# Mutating a nanobody against the mobilization protein MobL

The target is the mobilization protein MobL from Alphaproteobacteria.

Target sequence: MASYHLSAKAVSRSTGRSAVGAAAYRSGERLTNERDGVTHDYTRKGGVLSSFIVAPAGAEAWASDRSGLWNRAEAAEARKDAKVAREYELALPAELSAPEREALARQFAEAVVERFGVVADVALHAPHREGDQRNWHAHILTTTRAANENGLGAKTRVLDSPKTSGVEIEALRELWAKQVNAALERARETVRVDHRSFARRDAERGFDPRDRIRPPGCSPWPCRHGDRAAGSS

Starting nanobody, numbered sequentially rather than by an antibody scheme: QVQLQESGGGLVQAGGSLRLSCAASGIIFRYAGAAWYRQTPGKQRERIAIIYRYGGKSYVDSVKGRFTISRDDAKNTMYLQMNSLIPEDTAVYYCNLTDLDLVPKENFWGRGTQVTVSS

Predicted starting complex, target first:
């Protein structure tokens, strides 16, 4: 059964976080934050399957160095309460192969990069040993600033403004569902996901008589994760 | 249904300027990726400038400092201001828009406009 999950939040100095620390944890690496001299060493962290950086055109040469990238992100912010990165957490379908899950995560990161001109640092994680063994996921850490050949530039304020960020995040949530469903279709899976909540999906269906006769894409009722339009496998 | 209309090409002497425009219809421009490409005979089409949704602009080294990409979302139009033109800038210039809301994403291309820079 395919699950839908996309969460988005800021990495902020006001909560004691740094972009370098966040990147080190997600990639399972040792990175030193030059701003404060703190070394973050997660080289003993298990469950990191792979990591890679997606950069906008022109920024590839300098942005491909993870330590350099995130130290530039820290250096670009003067305020002690700055938002230094944005992070996305994505559920990857267990029905896909490992290469298919990586390609899917790359596809979403590429879309974010193309849409906003930010750099994306992607890490694929295995399910936690003691948790749900179907919980494959990706972490995507993005710069808050657009990137070009000269480094980091202007803040991508459309993602920070109360007037616009909700619309943009909803658009990303819908895109993720479409990309997941296209990947499942290519893998010949019949399960699907929907970015809307169960309550919102039911409200948008109205009085569909089929929902009273059969479960609406979930079995058994109620679903614990996401929604399926149809099931098989 | 998506249509791109380029204008502003032509013949210009070295050192001169041109302004290319690309008007788009059939696409919600504010979500599109926008870029200018050019192609010289015998070479592959190259992206020379890109403008992101709310962020940076990027240029290849050969045009940096001379060309400026810009976009007017209200008019659904993209521009390329080309200054200090040199004969090596002679090419067909293409407007490119990418619908980032489609899966798979789709690229849309203009027919191209010829720019010829005489020495």
């Amino acid at each position: 059964m395919a699950s839908y999950h996309l969460s988005a939040k800021a990495v902020s100095r006001s909560t004691g976080r740094s972009a370098v620390g966040a990147a080190a944890y997600r990639s399972g690496e040792r990175l030193t934050n030059e701003r404060d001299g703190v070394t973050h060493d997660y080289t003993r962290k298990g469950g990191v399957l792979s990591s890679f950086i997606v950069a906008p055109a022109g920024a590839e040469a300098w942005a491909s160095d993870r330590s350099g990238l995130w130290n530039r992100a820290e250096a670009a912010e003067a305020r002690k309460d700055a938002k230094v990165a944005r992070e996305y957490e994505l559920a990857l379908p267990a029905e896909l192969s490992a290469p298919e899950r990586e390609a899917l995560a790359r596809q979403f990161a590429e879309a974010v990069v193309e849409r906003f001109g930010v750099v994306a640092d992607v890490a694929l994680h295995a399910p936690h040993r003691e948790g749900d063994q179907r919980n494959w996921h990706a972490h995507i850490l993005t710069t808050t600033r657009a990137a070009n050949e000269n480094g980091l530039g202007a803040k991508t304020r459309v993602l920070d403004s109360p007037k616009t960020s909700g619309v943009e995040i909803e658009a990303l949530r819908e895109l993720w569902a479409k990309q997941v469903n296209a990947a499942l279709e290519r893998a010949r899976e019949t399960v699907r996901v929907d970015h809307r909540s169960f309550a919102r999906r039911d409200a948008e269906r109205g009085f569909d008589p089929r929902d009273r006769i059969r479960p609406p894409g979930c079995s058994p009722w109620p679903c614990r994760h996401g929604d399926r339009a149809a099931g098989s496998s | 249904q998506v249509q791109l209309q380029e204008s502003g090409g032509g013949l210009v002497q070295a050192g001169g300027s041109l302004r290319l425009s690309c008007a788009a219809s059939g696409i919600i421009f504010r979500y599109a990726g926008a870029a200018w490409y050019r192609q010289t005979p015998g070479k592959q089409r190259e992206r020379i400038a890109i403008i992101y949704r709310y962020g940076g602009k990027s240029y290849v080294d050969s045009v940096k400092g001379r060309f400026t990409i810009s976009r007017d979302d209200a008019k659904n139009t993209m521009y390329l201001q080309m200054n200090s033109l040199i004969p090596e800038d002679t090419a067909v210039y293409y407007c490119n828009l990418t619908d980032l809301d489609l899966v798979p994403k789709e690229n849309f291309w203009g027919r191209g406009t010829q720019v010829t820079v005489s020495s």

Every structure and every effect on binding described here comes from a prediction model, not from a laboratory measurement.

## Trial 1: Tyrosine 52 to arginine

Tyr52, in the nanobody's CDR2 loop, rests against the target's Glu114, Phe116 and Gly117. Against MobL, the arginine form is predicted to perform worse than the starting design, which remains the baseline.

The model cannot place this variant confidently. Arginine could in principle pair with Glu114, but a flexible chain may fill this spot less well than a flat ring.

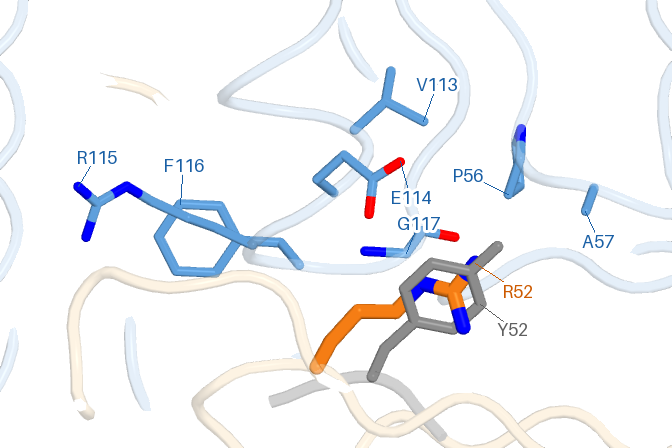
Tyrosine 52 (gray) to arginine (orange), with target residues including Glu114, Phe116 and Gly117 in blue. Only one of the repeated predictions is pictured each time, with dashes for its possible hydrogen bonds; the discussion ignores those that don't recur across predictions.

## Trial 2: Arginine 53 to threonine

Arg53 in CDR2 forms a salt bridge with MobL's Glu168 and lies against Phe116 and the like-charged Arg115, sharing a backbone hydrogen bond with the latter. Benchmarked against the baseline, the threonine variant ranks lower for predicted binding.

No reliable pose emerges. Threonine is short and branches close to the backbone, so it probably gives up packing as well as the salt bridge.

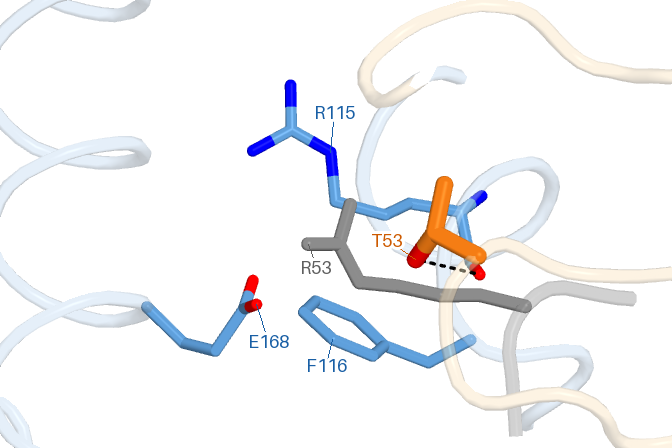
Arginine 53 to threonine, beside the target's Arg115, Phe116 and Glu168.

## Trial 3: Glycine 33 to valine

Gly33 in CDR1 has no consistent contact with the target. The computed effect of valine on binding is favorable, and this variant becomes the baseline.

Val33 leans on MobL's Glu114, plausibly filling space that glycine leaves empty. The nanobody also shifts: its Tyr59 gains a backbone hydrogen bond to the target's Glu149, while its Tyr52 leaves Phe116.

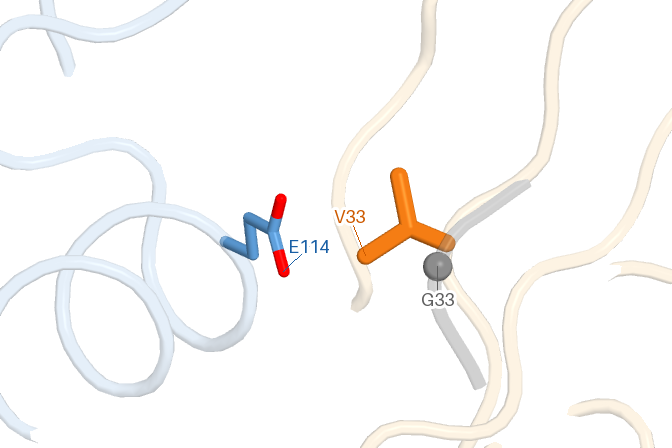
Glycine 33 to valine, beside the target's Glu114.

## Trial 4: Tyrosine 52 to threonine, tyrosine 54 to leucine, tyrosine 59 to valine, aspartate 101 to serine

Tyr52 now touches MobL's Pro56, Glu114 and Gly117 and hydrogen-bonds to the Ala57 backbone. Also in CDR2, Tyr54 meets the target's Phe116 and Val158 and hydrogen-bonds to Glu168, while Tyr59 bonds to Glu149. Asp101 in CDR3 forms a salt bridge with MobL's Arg115. Predicted affinity following these mutations turns out far lower than the baseline's.

The model finds no convincing placement. Removing three rings and a charge probably strips away much of the interface, though no single mutation can be blamed.

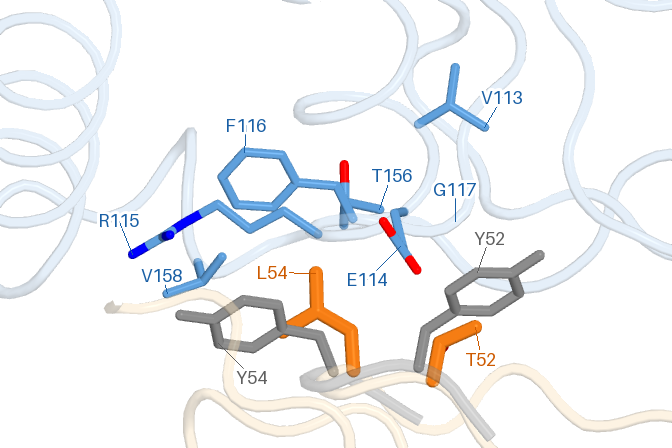
Tyrosine 54 to leucine and tyrosine 52 to threonine, near the target's Glu114, Phe116 and Val158.

## Trial 5: Isoleucine 50 to valine, tyrosine 52 to leucine, glycine 56 to methionine, tyrosine 59 to asparagine

In CDR2, Ile50 grazes MobL's Ala57 and Gly56 grazes its Ala146. Tyr52 sits by the target's Glu114 and Gly117, and Tyr59 bonds to Glu149. Against the target, this form is predicted to perform far worse than the baseline.

Its pose is uncertain. Lost aromatic packing or crowding by methionine could be responsible, but the trial cannot separate the effects.

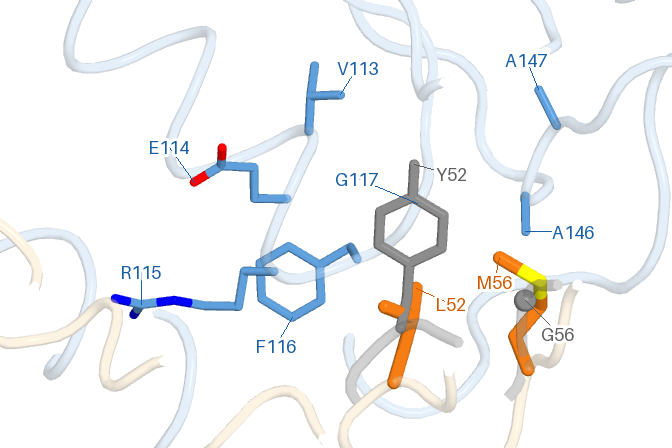
Tyrosine 52 to leucine and glycine 56 to methionine, near the target's Glu114, Gly117 and Ala146.

## Trial 6: Valine 33 to threonine, arginine 53 to threonine, glycine 56 to tyrosine, lysine 105 to asparagine

Val33 touches MobL's Glu114, which also forms a salt bridge with Lys105 in CDR3. Arg53 engages the target's Arg115 and Glu168, and Gly56 just reaches Ala146. Compared with the baseline, the variant ranks far lower for modelled binding.

There is no dependable pose to inspect. Threonine 53 is already unfavorable alone in the starting design, so it probably contributes.

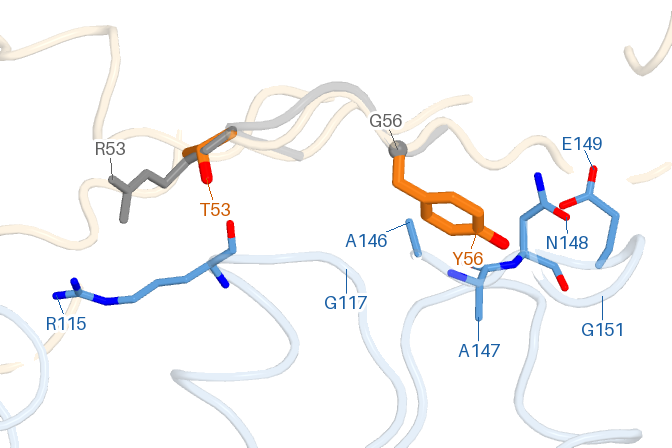
Arginine 53 to threonine and glycine 56 to tyrosine, overlaid on the earlier design's pose near the target's Arg115 and Ala146.

## Trial 7: Arginine 53 to tyrosine

This mutation replaces only Arg53, with its packing against MobL's Arg115 and its salt bridge to Glu168. The predicted effect on binding is strongly detrimental.

The model does not settle on a binding mode. Tyrosine removes the like-charge pairing with Arg115, but it cannot keep the salt bridge, and its broad, rigid ring may be the wrong shape here.

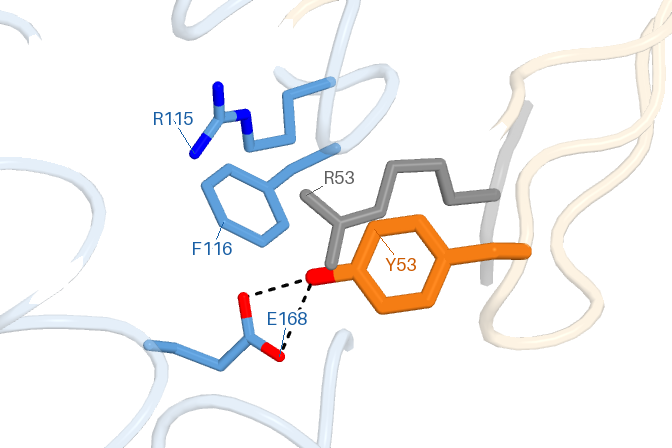
Arginine 53 to tyrosine, with the target's Arg115, Phe116 and Glu168.

## Trial 8: Aspartate 101 to threonine

Asp101 pairs its negative charge with MobL's Arg115. Computed affinity with threonine turns out lower than the baseline's.

Thr101 only brushes the target's Arg115 and Lys178. The pose moves, and the nanobody's Lys57 and Tyr59 lose their backbone hydrogen bonds to MobL's Asn148 and Glu149. A good polar contact with Arg115 may therefore help to hold CDR2 in place too.

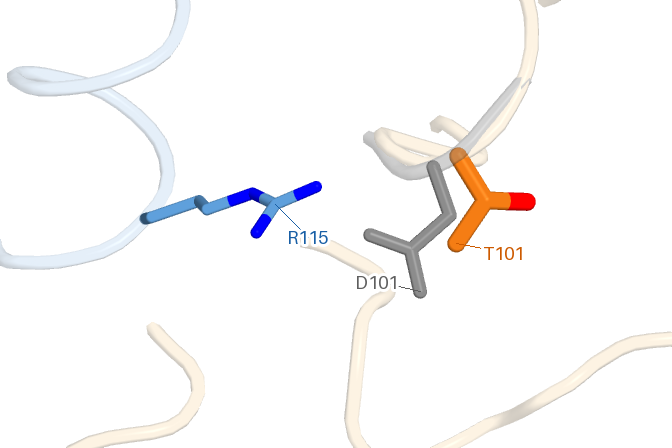
Aspartate 101 to threonine, beside the target's Arg115.

## Trial 9: Tyrosine 59 to lysine

Tyr59 contacts MobL's Glu149 through a backbone hydrogen bond. Against the target, the lysine form is expected to perform far worse than the baseline.

No trustworthy pose results, and the contacts do not explain why: lysine has the same backbone and a charge that complements Glu149. The ring may support the nanobody's own local structure.

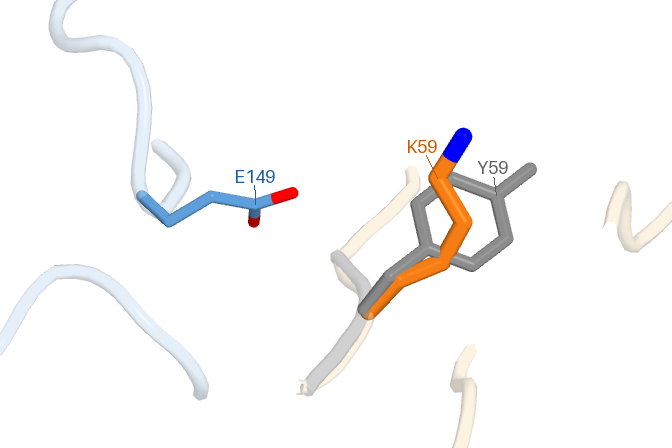
Tyrosine 59 to lysine, beside the target's Glu149.

## Trial 10: Aspartate 101 to histidine

Here a ring replaces the carboxylate that Asp101 offers to MobL's Arg115. Benchmarked against the baseline, the histidine variant ranks lower for predicted binding.

His101 lies against Arg115 and hydrogen-bonds to it in a shifted pose. These contacts apparently fail to make up for the salt bridge, perhaps because the larger side chain forces the nanobody to move.

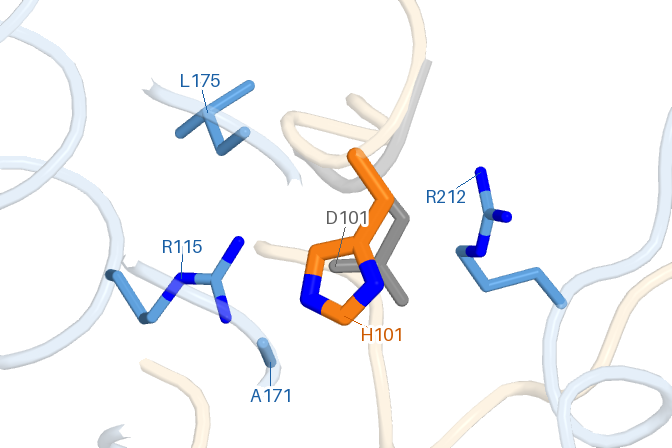
Aspartate 101 to histidine, with the old binder overlaid on the new pose near the target's Arg115, Ala171 and Leu175.

## Trial 11: Isoleucine 50 to glutamate

Ile50 makes only glancing contact with MobL's Ala57. The modelled effect of glutamate on binding is strongly detrimental.

The variant cannot be positioned with confidence. One likely cause is that the charge lands in a sheltered spot, where it would shed water without gaining a partner.

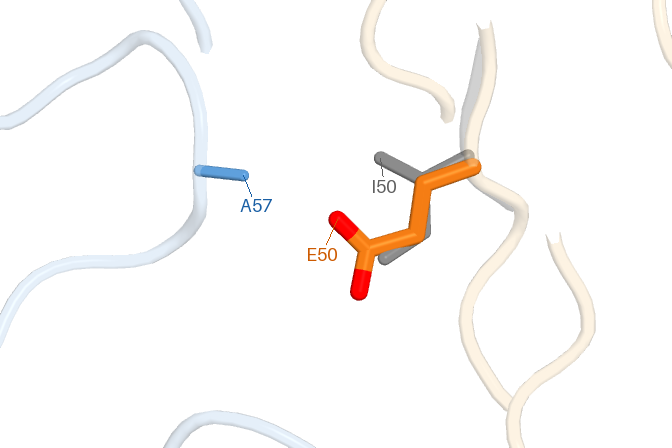
Isoleucine 50 to glutamate, beside the target's Ala57.

## Trial 12: Tyrosine 52 to phenylalanine

This mutation removes just the hydroxyl from Tyr52, which hydrogen-bonds to MobL's Ala57 backbone and touches Pro56, Glu114 and Gly117. Predicted affinity turns out lower than the baseline's.

Phe52 keeps the packing but loses the hydrogen bond. The nanobody's Val33 also parts from Glu114, and its Lys57 loses the backbone bond to Asn148. Position 52 seems to need a polar group as well as a ring.

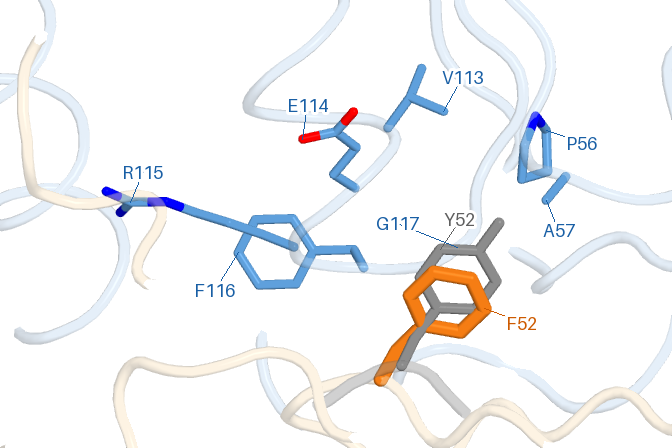
Tyrosine 52 to phenylalanine, among the target's Pro56, Ala57, Glu114 and Gly117.

## Trial 13: Leucine 100 to valine

Leu100 in CDR3 rests on MobL's Glu114 and Arg115. Against the target, the valine form is predicted to perform far better than the baseline, and it is carried forward along with Val33.

Val100 touches the same residues, so the contacts alone do not explain the gain. The pose shifts, suggesting that a shorter side chain lets the nanobody settle more comfortably against this helix.

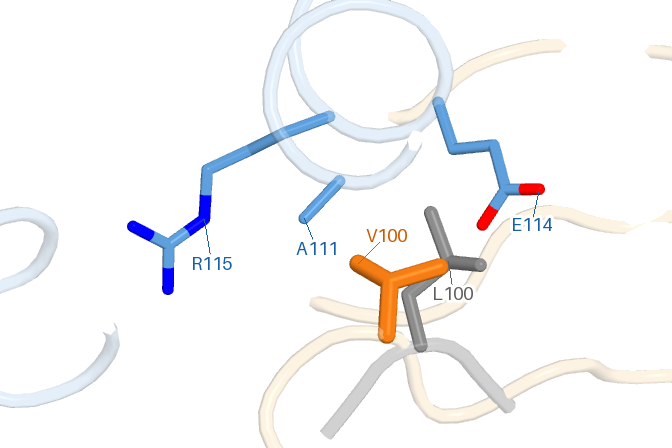
Leucine 100 to valine, near the target's Ala111, Glu114 and Arg115.

## Trial 14: Tyrosine 52 to histidine, arginine 53 to leucine, threonine 98 to arginine, aspartate 101 to asparagine

In this baseline, Tyr52 retains its packing and its bond to MobL's Ala57. Arg53 still lies against the target's Arg115 but no longer pairs with Glu168. In CDR3, Thr98 has no stable target contact, and Asp101 bridges to Arg115. Set against the baseline, the variant ranks higher for computed binding, and all four mutations are kept.

His52 hydrogen-bonds to the backbone of MobL's Glu114 and touches Glu114, Phe116 and Gly117. Arg98 adds a salt bridge to Glu114. Leu53 rests on the target's Arg115 with a backbone-to-backbone hydrogen bond, and Asn101 also hydrogen-bonds to Arg115. The nanobody's Ser58 loses its packing against Ala57.

Histidine plausibly works as another polar ring, leucine may preserve packing without charge repulsion, and asparagine keeps aspartate's shape. None is tested alone, so the credit belongs to the set.

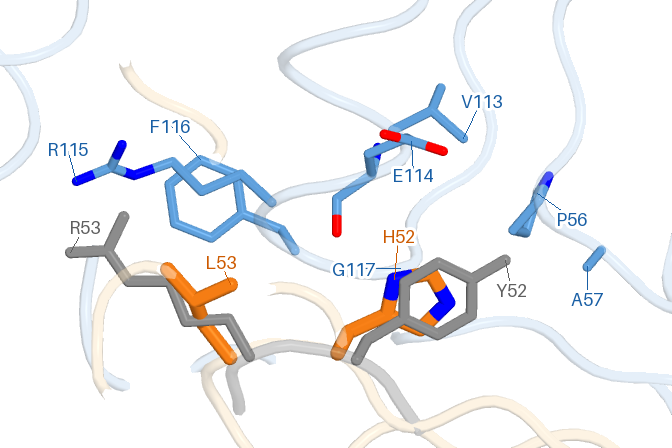
Tyrosine 52 to histidine and arginine 53 to leucine, near the target's Glu114, Arg115, Phe116 and Gly117.

## The resulting design

The best design comes from trial 14 and carries Val33, His52, Leu53, Arg98, Val100 and Asn101. It ranks far above the start for predicted binding, and its interface is modelled with confidence.

Final sequence: QVQLQESGGGLVQAGGSLRLSCAASGIIFRYAVAAWYRQTPGKQRERIAIIHLYGGKSYVDSVKGRFTISRDDAKNTMYLQMNSLIPEDTAVYYCNLRDVNLVPKENFWGRGTQVTVSS

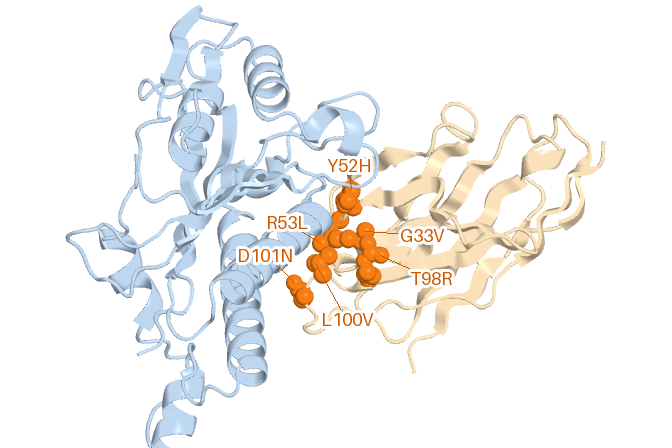
The whole final complex, with MobL in pale blue, the nanobody in pale orange and the mutated side chains as orange spheres.

## What MobL wants from a binder

The predictions favor a binder built around MobL's helical Glu114 and Arg115. Facing Glu114, they prefer valine to glycine at binder position 33, and a ring that can hydrogen-bond at 52. Facing Arg115, they favor a compact hydrophobic residue at 100, the largest gain from a single mutation, and aspartate at 101 over threonine or histidine. Asparagine at 101, leucine at 53 and a positive charge at 98 are supported only together with His52.

Around this center, the binder's Tyr54 covers the target's Phe116, Val158 and Glu168. Binder residues 57 to 59 and the framework's Lys64 hydrogen-bond to MobL's loops at Ala57 and Asn148 to Asn150. In CDR3, Val103 rests on the target's Lys178 and Gln179, and Lys105 pairs with Glu110.

The predictions argue against glutamate at binder position 50, arginine or phenylalanine at 52, threonine or tyrosine at 53, lysine at 59, and combinations that strip several aromatic rings from CDR2.